# Designing a minibinder against a CdiI immunity protein domain

The site on this target, a CdiI immunity protein domain-containing protein, mixes aromatic rings with acidic and basic side chains. A binder must cover the rings while compensating any charges it shields from water.

Target sequence: MSLELPPEGEPVGFRPSDLPHHATDPGVEAFFRYALSHEFVRDLPEYRADTRRVGPVFGRHLREAFEYLLRERPCDVIDWSRLTRVAFEDEARLYDYLRGVFDHLFGDRPEPPVPPDPEAPPPDWVDLLWS

Starting binder, 87 residues: MSEEEREEREEELIKIAPRRMPIAEIFVELQDAIDALRFLGRKLRKLGGEDPRIKEMLRLIDEGIRILREGQKAARKEREELRRRAQ

Predicted starting complex, target first:
Amino acid sequence: MSLELPPEGEPVGFRPSDLPHHATDPGVEAFFRYALSHEFVRDLPEYRADTRRVGPVFGRHLREAFEYLLRERPCDVIDWSRLTRVAFEDEARLYDYLRGVFDHLFGDRPEPPVPPDPEAPPPDWVDLLWS
Amino acid sequence: MSEEEREEREEELIKIAPRRMPIAEIFVELQDAIDALRFLGRKLRKLGGEDPRIKEMLRLIDEGIRILREGQKAARKEREELRRRAQ
Repeated sequence: MSLELPPEGEPVGFRPSDLPHHATDPGVEAFFRYALSHEFVRDLPEYRADTRRVGPVFGRHLREAFEYLLRERPCDVIDWSRLTRVAFEDEARLYDYLRGVFDHLFGDRPEPPVPPDPEAPPPDWVDLLWS
Repeated sequence: MSEEEREEREEELIKIAPRRMPIAEIFVELQDAIDALRFLGRKLRKLGGEDPRIKEMLRLIDEGIRILREGQKAARKEREELRRRAQ
């Protein structure tokens, strides 16, 4: 799916710089932007293995970033789509998904959650951004 | 972050399989470029989609998108090769 979004011309509420450890670990934003992108989210089990085996500091940084997101819920569906290019229909679906990713990476969930189908039509709010 | 933690994190970067992240980065950056071209095309259509010079610009935009998608296809192929080796 190719998500067409307007260029960022105005400040949005959430920014990647709001994530814990953003200033000191550029891998945190990179993980959300690239590893959780629509195309590569299916590789999450390899990241789970890497962070547990050889990357405990990175794993802790990601855990804390997810804990912030799940606790404060600062990111709406527009913010998330600008970061990851994944468009959720509403915030409830977004945060259910983020909980699922957290539980897979750091907990007992055996498989990563399934993100929105890239071949499906985007949510209605995507068209409203262009009106 | 302490100096010891920062050094440990830097050592982690060497050990974590970095090829997967660069491929994802390339793919996503290509997608961002495609999205920017699509946005530009939408603006040009609003300005005058029937103007022959605008039509030519739109054709070049479509050609650029096609080329960037070939780059994405190459990135997908490399990702699939890496997955096969990991099995």

Every structure and binding effect here comes from computation rather than experiment. Changed residues always belong to the binder.

## Glu29Ile

Problem: Glu29, in helix 1, hydrogen-bonds to target Tyr34. Is binding gained or reduced with Glu29Ile?

Solution: Reduced, by prediction. No reliable bound arrangement emerges, perhaps because isoleucine cannot make that hydrogen bond.

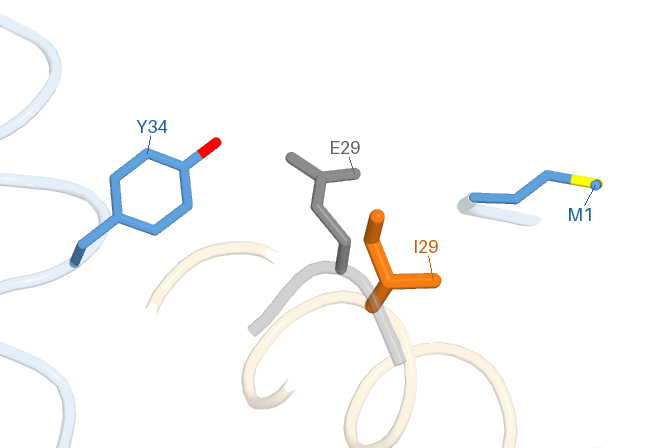
Glu29Ile near target Met1 and Tyr34, with the old side chain gray, the new orange and target residues blue. Here and below, any dashes link polar atoms that lie close in one sampled model; the discussion ignores those that don't recur across predictions.

## Gln31Asn

Problem: Gln31, in helix 1, touches and hydrogen-bonds to target Ser2. Should Gln31Asn bind worse than the starting design?

Solution: Yes, it is expected to bind worse. Its placement is uncertain, but an amide one carbon shorter may not reach the serine.

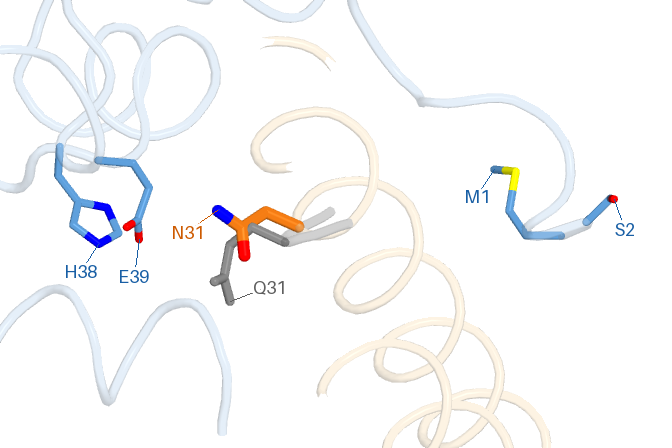
Gln31Asn near target Ser2, His38 and Glu39.

## Glu12Phe/Ile16Phe

Problem: In helix 1, Glu12 hydrogen-bonds to the backbone of target Val57 and Phe58, and Ile16 touches target Asp50. Does Glu12Phe/Ile16Phe hold on more tightly?

Solution: Seemingly not; its predicted grip loosens, and its contacts are unresolved. Lost hydrogen bonds or crowding by either ring could be responsible.

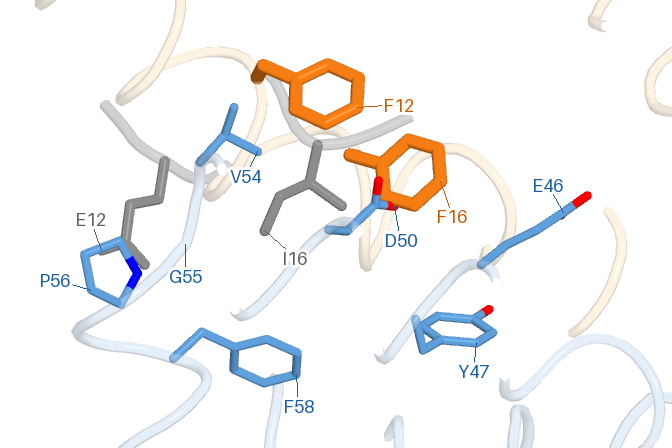
Glu12Phe/Ile16Phe overlaid on the earlier pose, near target Asp50, Gly55 and Phe58.

## Phe27His/Phe39Arg

Problem: In helix 1, Phe27 rests against target Glu39 and Phe40, and Phe39 against target Pro6, Pro7 and Trp130. Does Phe27His/Phe39Arg improve complementarity?

Solution: No, modelled binding worsens, with no dependable complex. Both changes put polar groups against largely nonpolar partners, which may weaken packing.

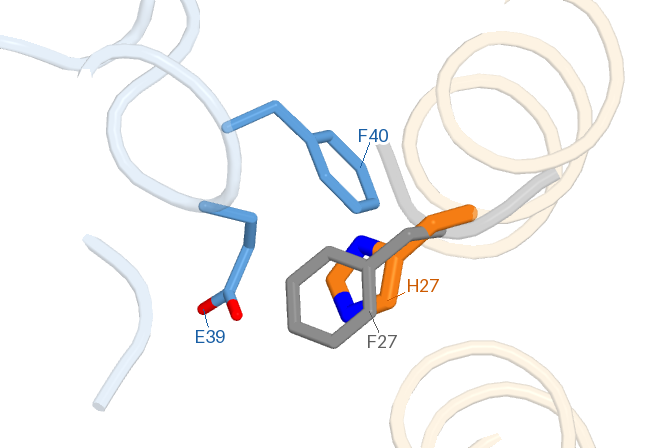
Phe27His, from this pair, near target Glu39 and Phe40.

## Phe27His

Problem: Would Phe27His alone, replacing the ring against target Glu39 and Phe40, make binding weaker or stronger?

Solution: Weaker, the prediction says, again without a settled position. This change is costly by itself, probably because histidine offers a smaller, less hydrophobic face.

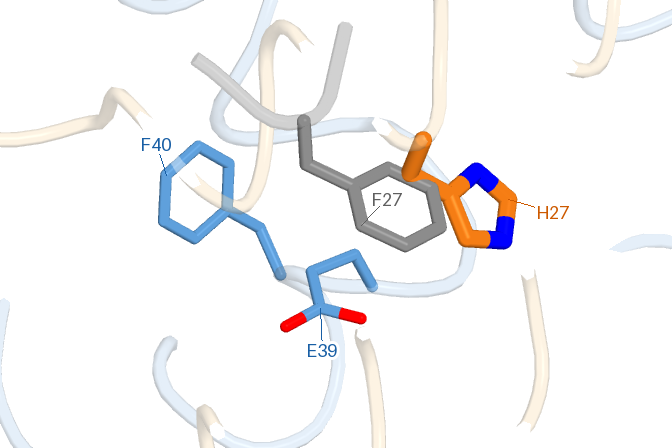
Phe27His near target Glu39 and Phe40.

## Phe39Tyr

Problem: Phe39 touches target Pro6, Pro7 and Trp130. Is Phe39Tyr a gain or a loss for binding?

Solution: Seemingly neither; it is a predicted wash and is not kept. Tyrosine touches only target Pro7, suggesting that an aromatic ring can serve here without every original contact.

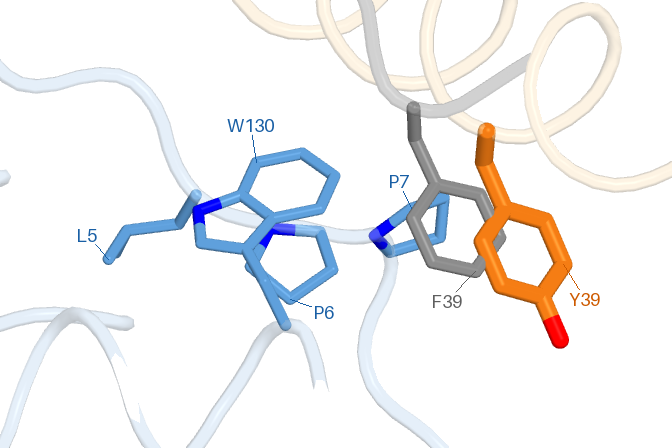
Phe39Tyr near target Pro6, Pro7 and Trp130.

## Ala24Pro/Phe39Glu

Problem: Ala24, in helix 1, nestles against target Tyr34 and Phe40, while Phe39 meets the target's prolines and Trp130. Is binding gained or reduced with Ala24Pro/Phe39Glu?

Solution: Computed binding is reduced, and the binder cannot be placed reliably. Proline may distort the helix, and glutamate may suit the nonpolar patch poorly.

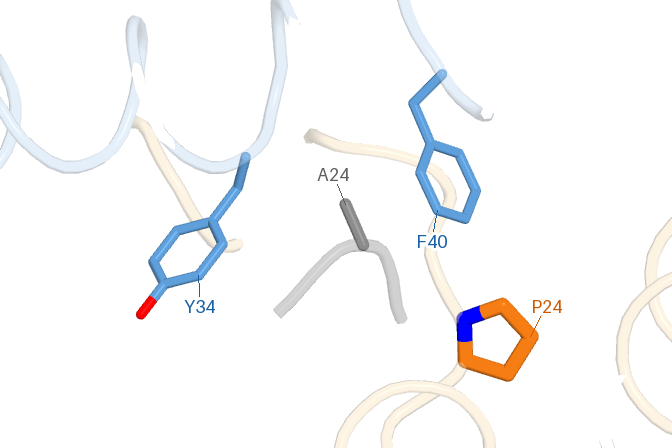
Ala24Pro overlaid on the earlier pose, near target Tyr34 and Phe40.

## Glu25Lys/Arg53Glu

Problem: Glu25, in helix 1, lies against target Tyr34; binder Arg53, in helix 2, has no lasting target contact. Should Glu25Lys/Arg53Glu bind worse than the starting design?

Solution: No, it is predicted to bind far better and becomes the best design so far. Lys25 still touches target Tyr34. Binder Glu10 gains a salt bridge to target Arg53, binder Leu13 touches that arginine, and binder Ala17 meets target Asp50, while binder Met1 and Glu5 lose contacts. The charge reversals may reseat helix 1, though this variant cannot separate their effects.

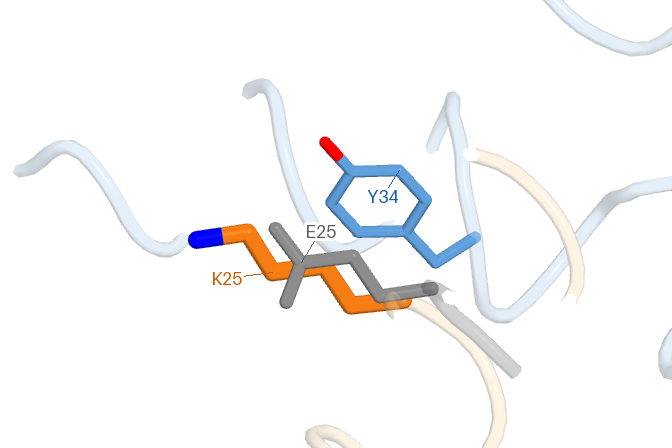
Glu25Lys beside target Tyr34.

## Glu80Asp

Problem: Glu80, in helix 2, forms a salt bridge with target Arg42. Does Glu80Asp hold on more tightly?

Solution: Seemingly not; its modelled grip loosens. Aspartate loses the bridge, probably for lack of reach. The binder shifts, picking up contacts with target Ser2 and Leu5 but losing those made by its own Glu10, Leu13 and Ala17.

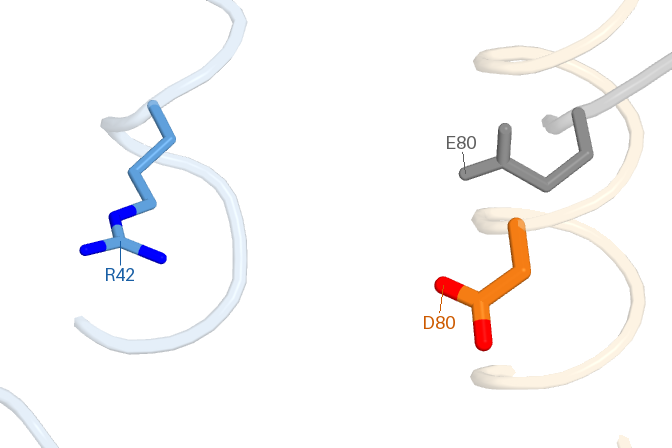
Glu80Asp near target Arg42.

## Arg20Glu/Lys25Leu

Problem: Arg20, in helix 1, forms a salt bridge with target Asp50 and touches target Glu46 and Tyr47; Lys25 meets target Tyr34. Does Arg20Glu/Lys25Leu improve complementarity?

Solution: No, predicted binding worsens sharply, leaving no credible arrangement. Glu20 probably repels the target's acids, and losing the lysine may add to the cost.

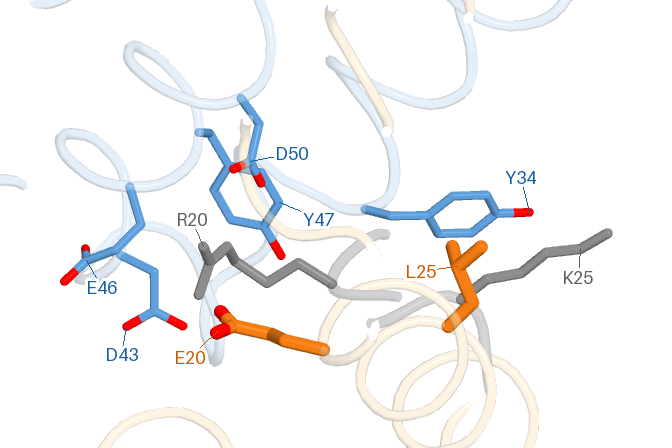
Arg20Glu/Lys25Leu overlaid on the earlier pose, near target Tyr34, Glu46 and Asp50.

## Arg76Pro

Problem: Arg76, in helix 2, forms a salt bridge with target Glu39. Would Arg76Pro make binding weaker or stronger?

Solution: Far weaker, as computed, with uncertain contacts. Proline removes the charge and lacks a backbone hydrogen-bond donor, so both bridge and helix probably suffer.

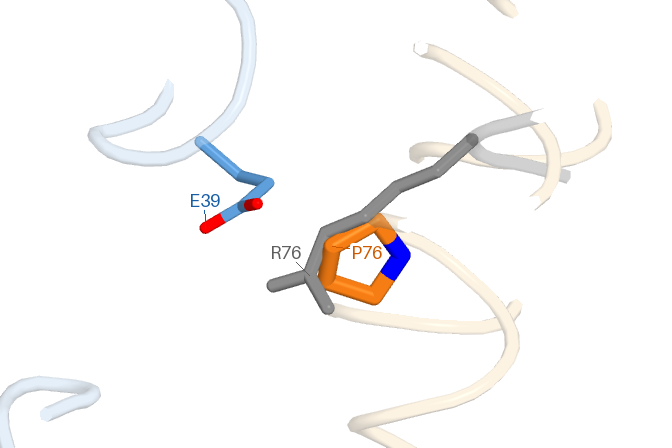
Arg76Pro near target Glu39.

## Ile61Val/Ala74Glu

Problem: Neither Ile61 nor Ala74, both in helix 2, consistently touches the target. Is Ile61Val/Ala74Glu a gain or a loss for binding?

Solution: A predicted gain, and both changes are kept. Neither new residue makes steady contact, but binder Arg83 no longer sits close to the like-charged target Arg42. Less repulsion may help, though the link to either change is unclear.

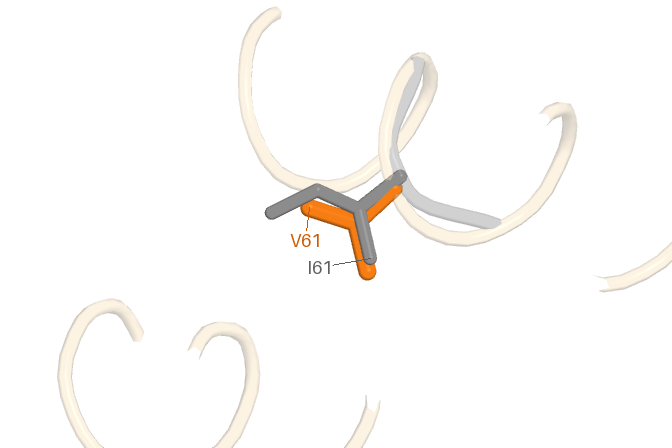
Ile61Val, with no target residue close enough to draw.

## Ile23Met/Gln31Asp

Problem: In helix 1, Ile23 leans on target Phe40, and Gln31 on target Ser2 and Arg85. Is binding gained or reduced with Ile23Met/Gln31Asp?

Solution: Greatly reduced in the prediction, which yields no trustworthy complex. Aspartate, like asparagine earlier, may be too short, and flexible methionine may pack less snugly.

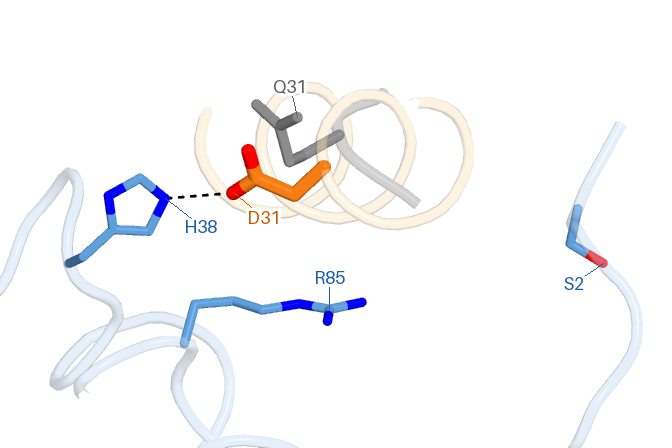
Gln31Asp near target Ser2, His38 and Arg85.

## Pro22Leu

Problem: Pro22 sits within helix 1 without a steady target partner. Should Pro22Leu bind worse than the best design so far?

Solution: No, it is expected to bind better and is carried forward. Leu22 also stays off the interface, but binder Arg20 gains a salt bridge to target Glu46 and packing against target Asp50, while binder Met21 reaches target Ala30. Removing proline plausibly regularizes the helix and seats these neighbors better.

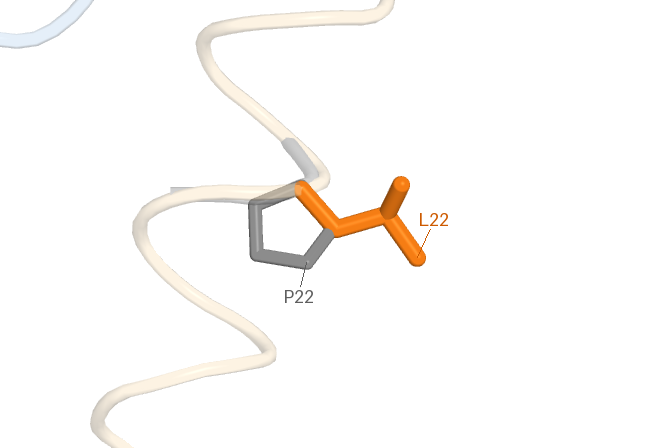
Pro22Leu, with no target residue close enough to draw.

## Lys25Met

Problem: Lys25 lies against target Tyr34. Does Lys25Met hold on more tightly?

Solution: Seemingly not; its predicted grip loosens greatly. Methionine still touches the tyrosine, and binder Arg9 gains contacts with target His22 and Pro26, but binder Glu10, Leu13 and Ala17 lose theirs. Those contacts arrived with Glu25Lys/Arg53Glu, suggesting that lysine's positive charge helps position the helix.

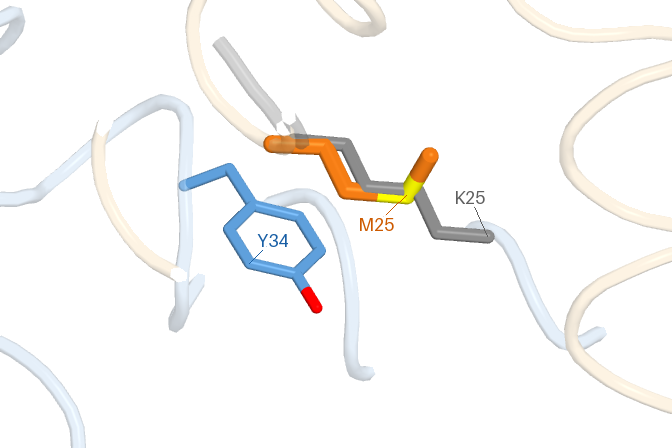
Lys25Met beside target Tyr34.

## Ala24Phe/Arg42Lys

Problem: Ala24 meets target Tyr34 and Phe40; binder Arg42, also in helix 1, pairs with target Glu4 and touches target Trp130. Does Ala24Phe/Arg42Lys improve complementarity?

Solution: No, modelled binding is far worse. Phe24 additionally reaches target Tyr47, and Lys42 keeps the tryptophan contact but loses the salt bridge. Binder Phe39 regains target Pro6, while binder Arg20 and Met21 lose some packing. The larger ring may wedge the surfaces apart, although the lost bridge could matter as much.

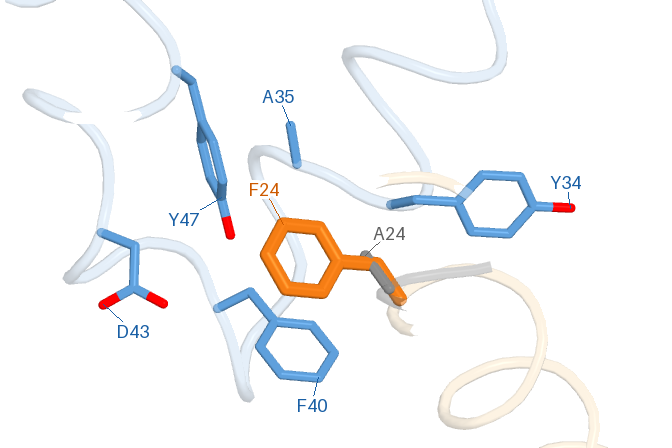
Ala24Phe near target Tyr34, Phe40 and Tyr47.

## What this target wants

The best design overall carries Pro22Leu/Glu25Lys/Arg53Glu/Ile61Val/Ala74Glu and is predicted to bind far better than the start.

Final sequence: MSEEEREEREEELIKIAPRRMLIAKIFVELQDAIDALRFLGRKLRKLGGEDPEIKEMLRLVDEGIRILREGQKEARKEREELRRRAQ

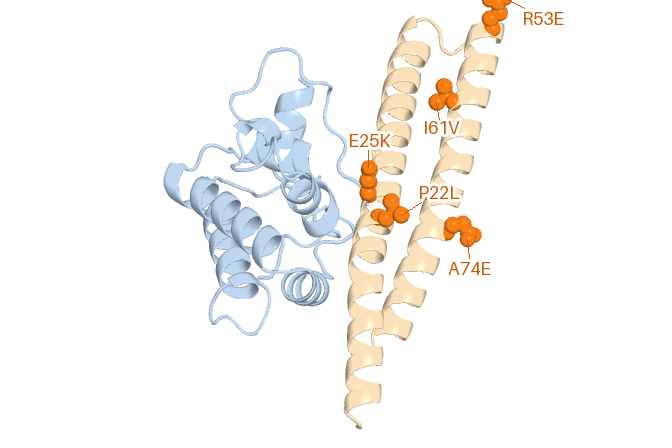
The final complex, with the target pale blue, the binder pale orange and changed side chains as orange spheres.

The predictions favor a nonpolar binder face of Met21, Ile23, Ala24, Phe27 and Val28 over target Tyr34 and Phe40, probably with position 24 kept small. They also favor lysine at binder position 25, glutamate at 29, glutamine at 31 and an aromatic ring at 39.

Around this face, they favor complementary charges. Binder arginines 20, 76, 79 and 83 meet target Glu39, Asp43, Glu46 and Asp50, and binder arginines 38 and 42 meet target Glu4. Binder Glu10 pairs with target Arg53, and binder Asp32 and Asp35 with target Arg85.

They disfavor prolines within the binder's helices, even off the interface, along with shorter side chains at 31 or 80, histidine at 27 and loss of the positive charge at 25. Charged residues at 39 and an acid at 20 also look unfavorable, though these appear only alongside other changes.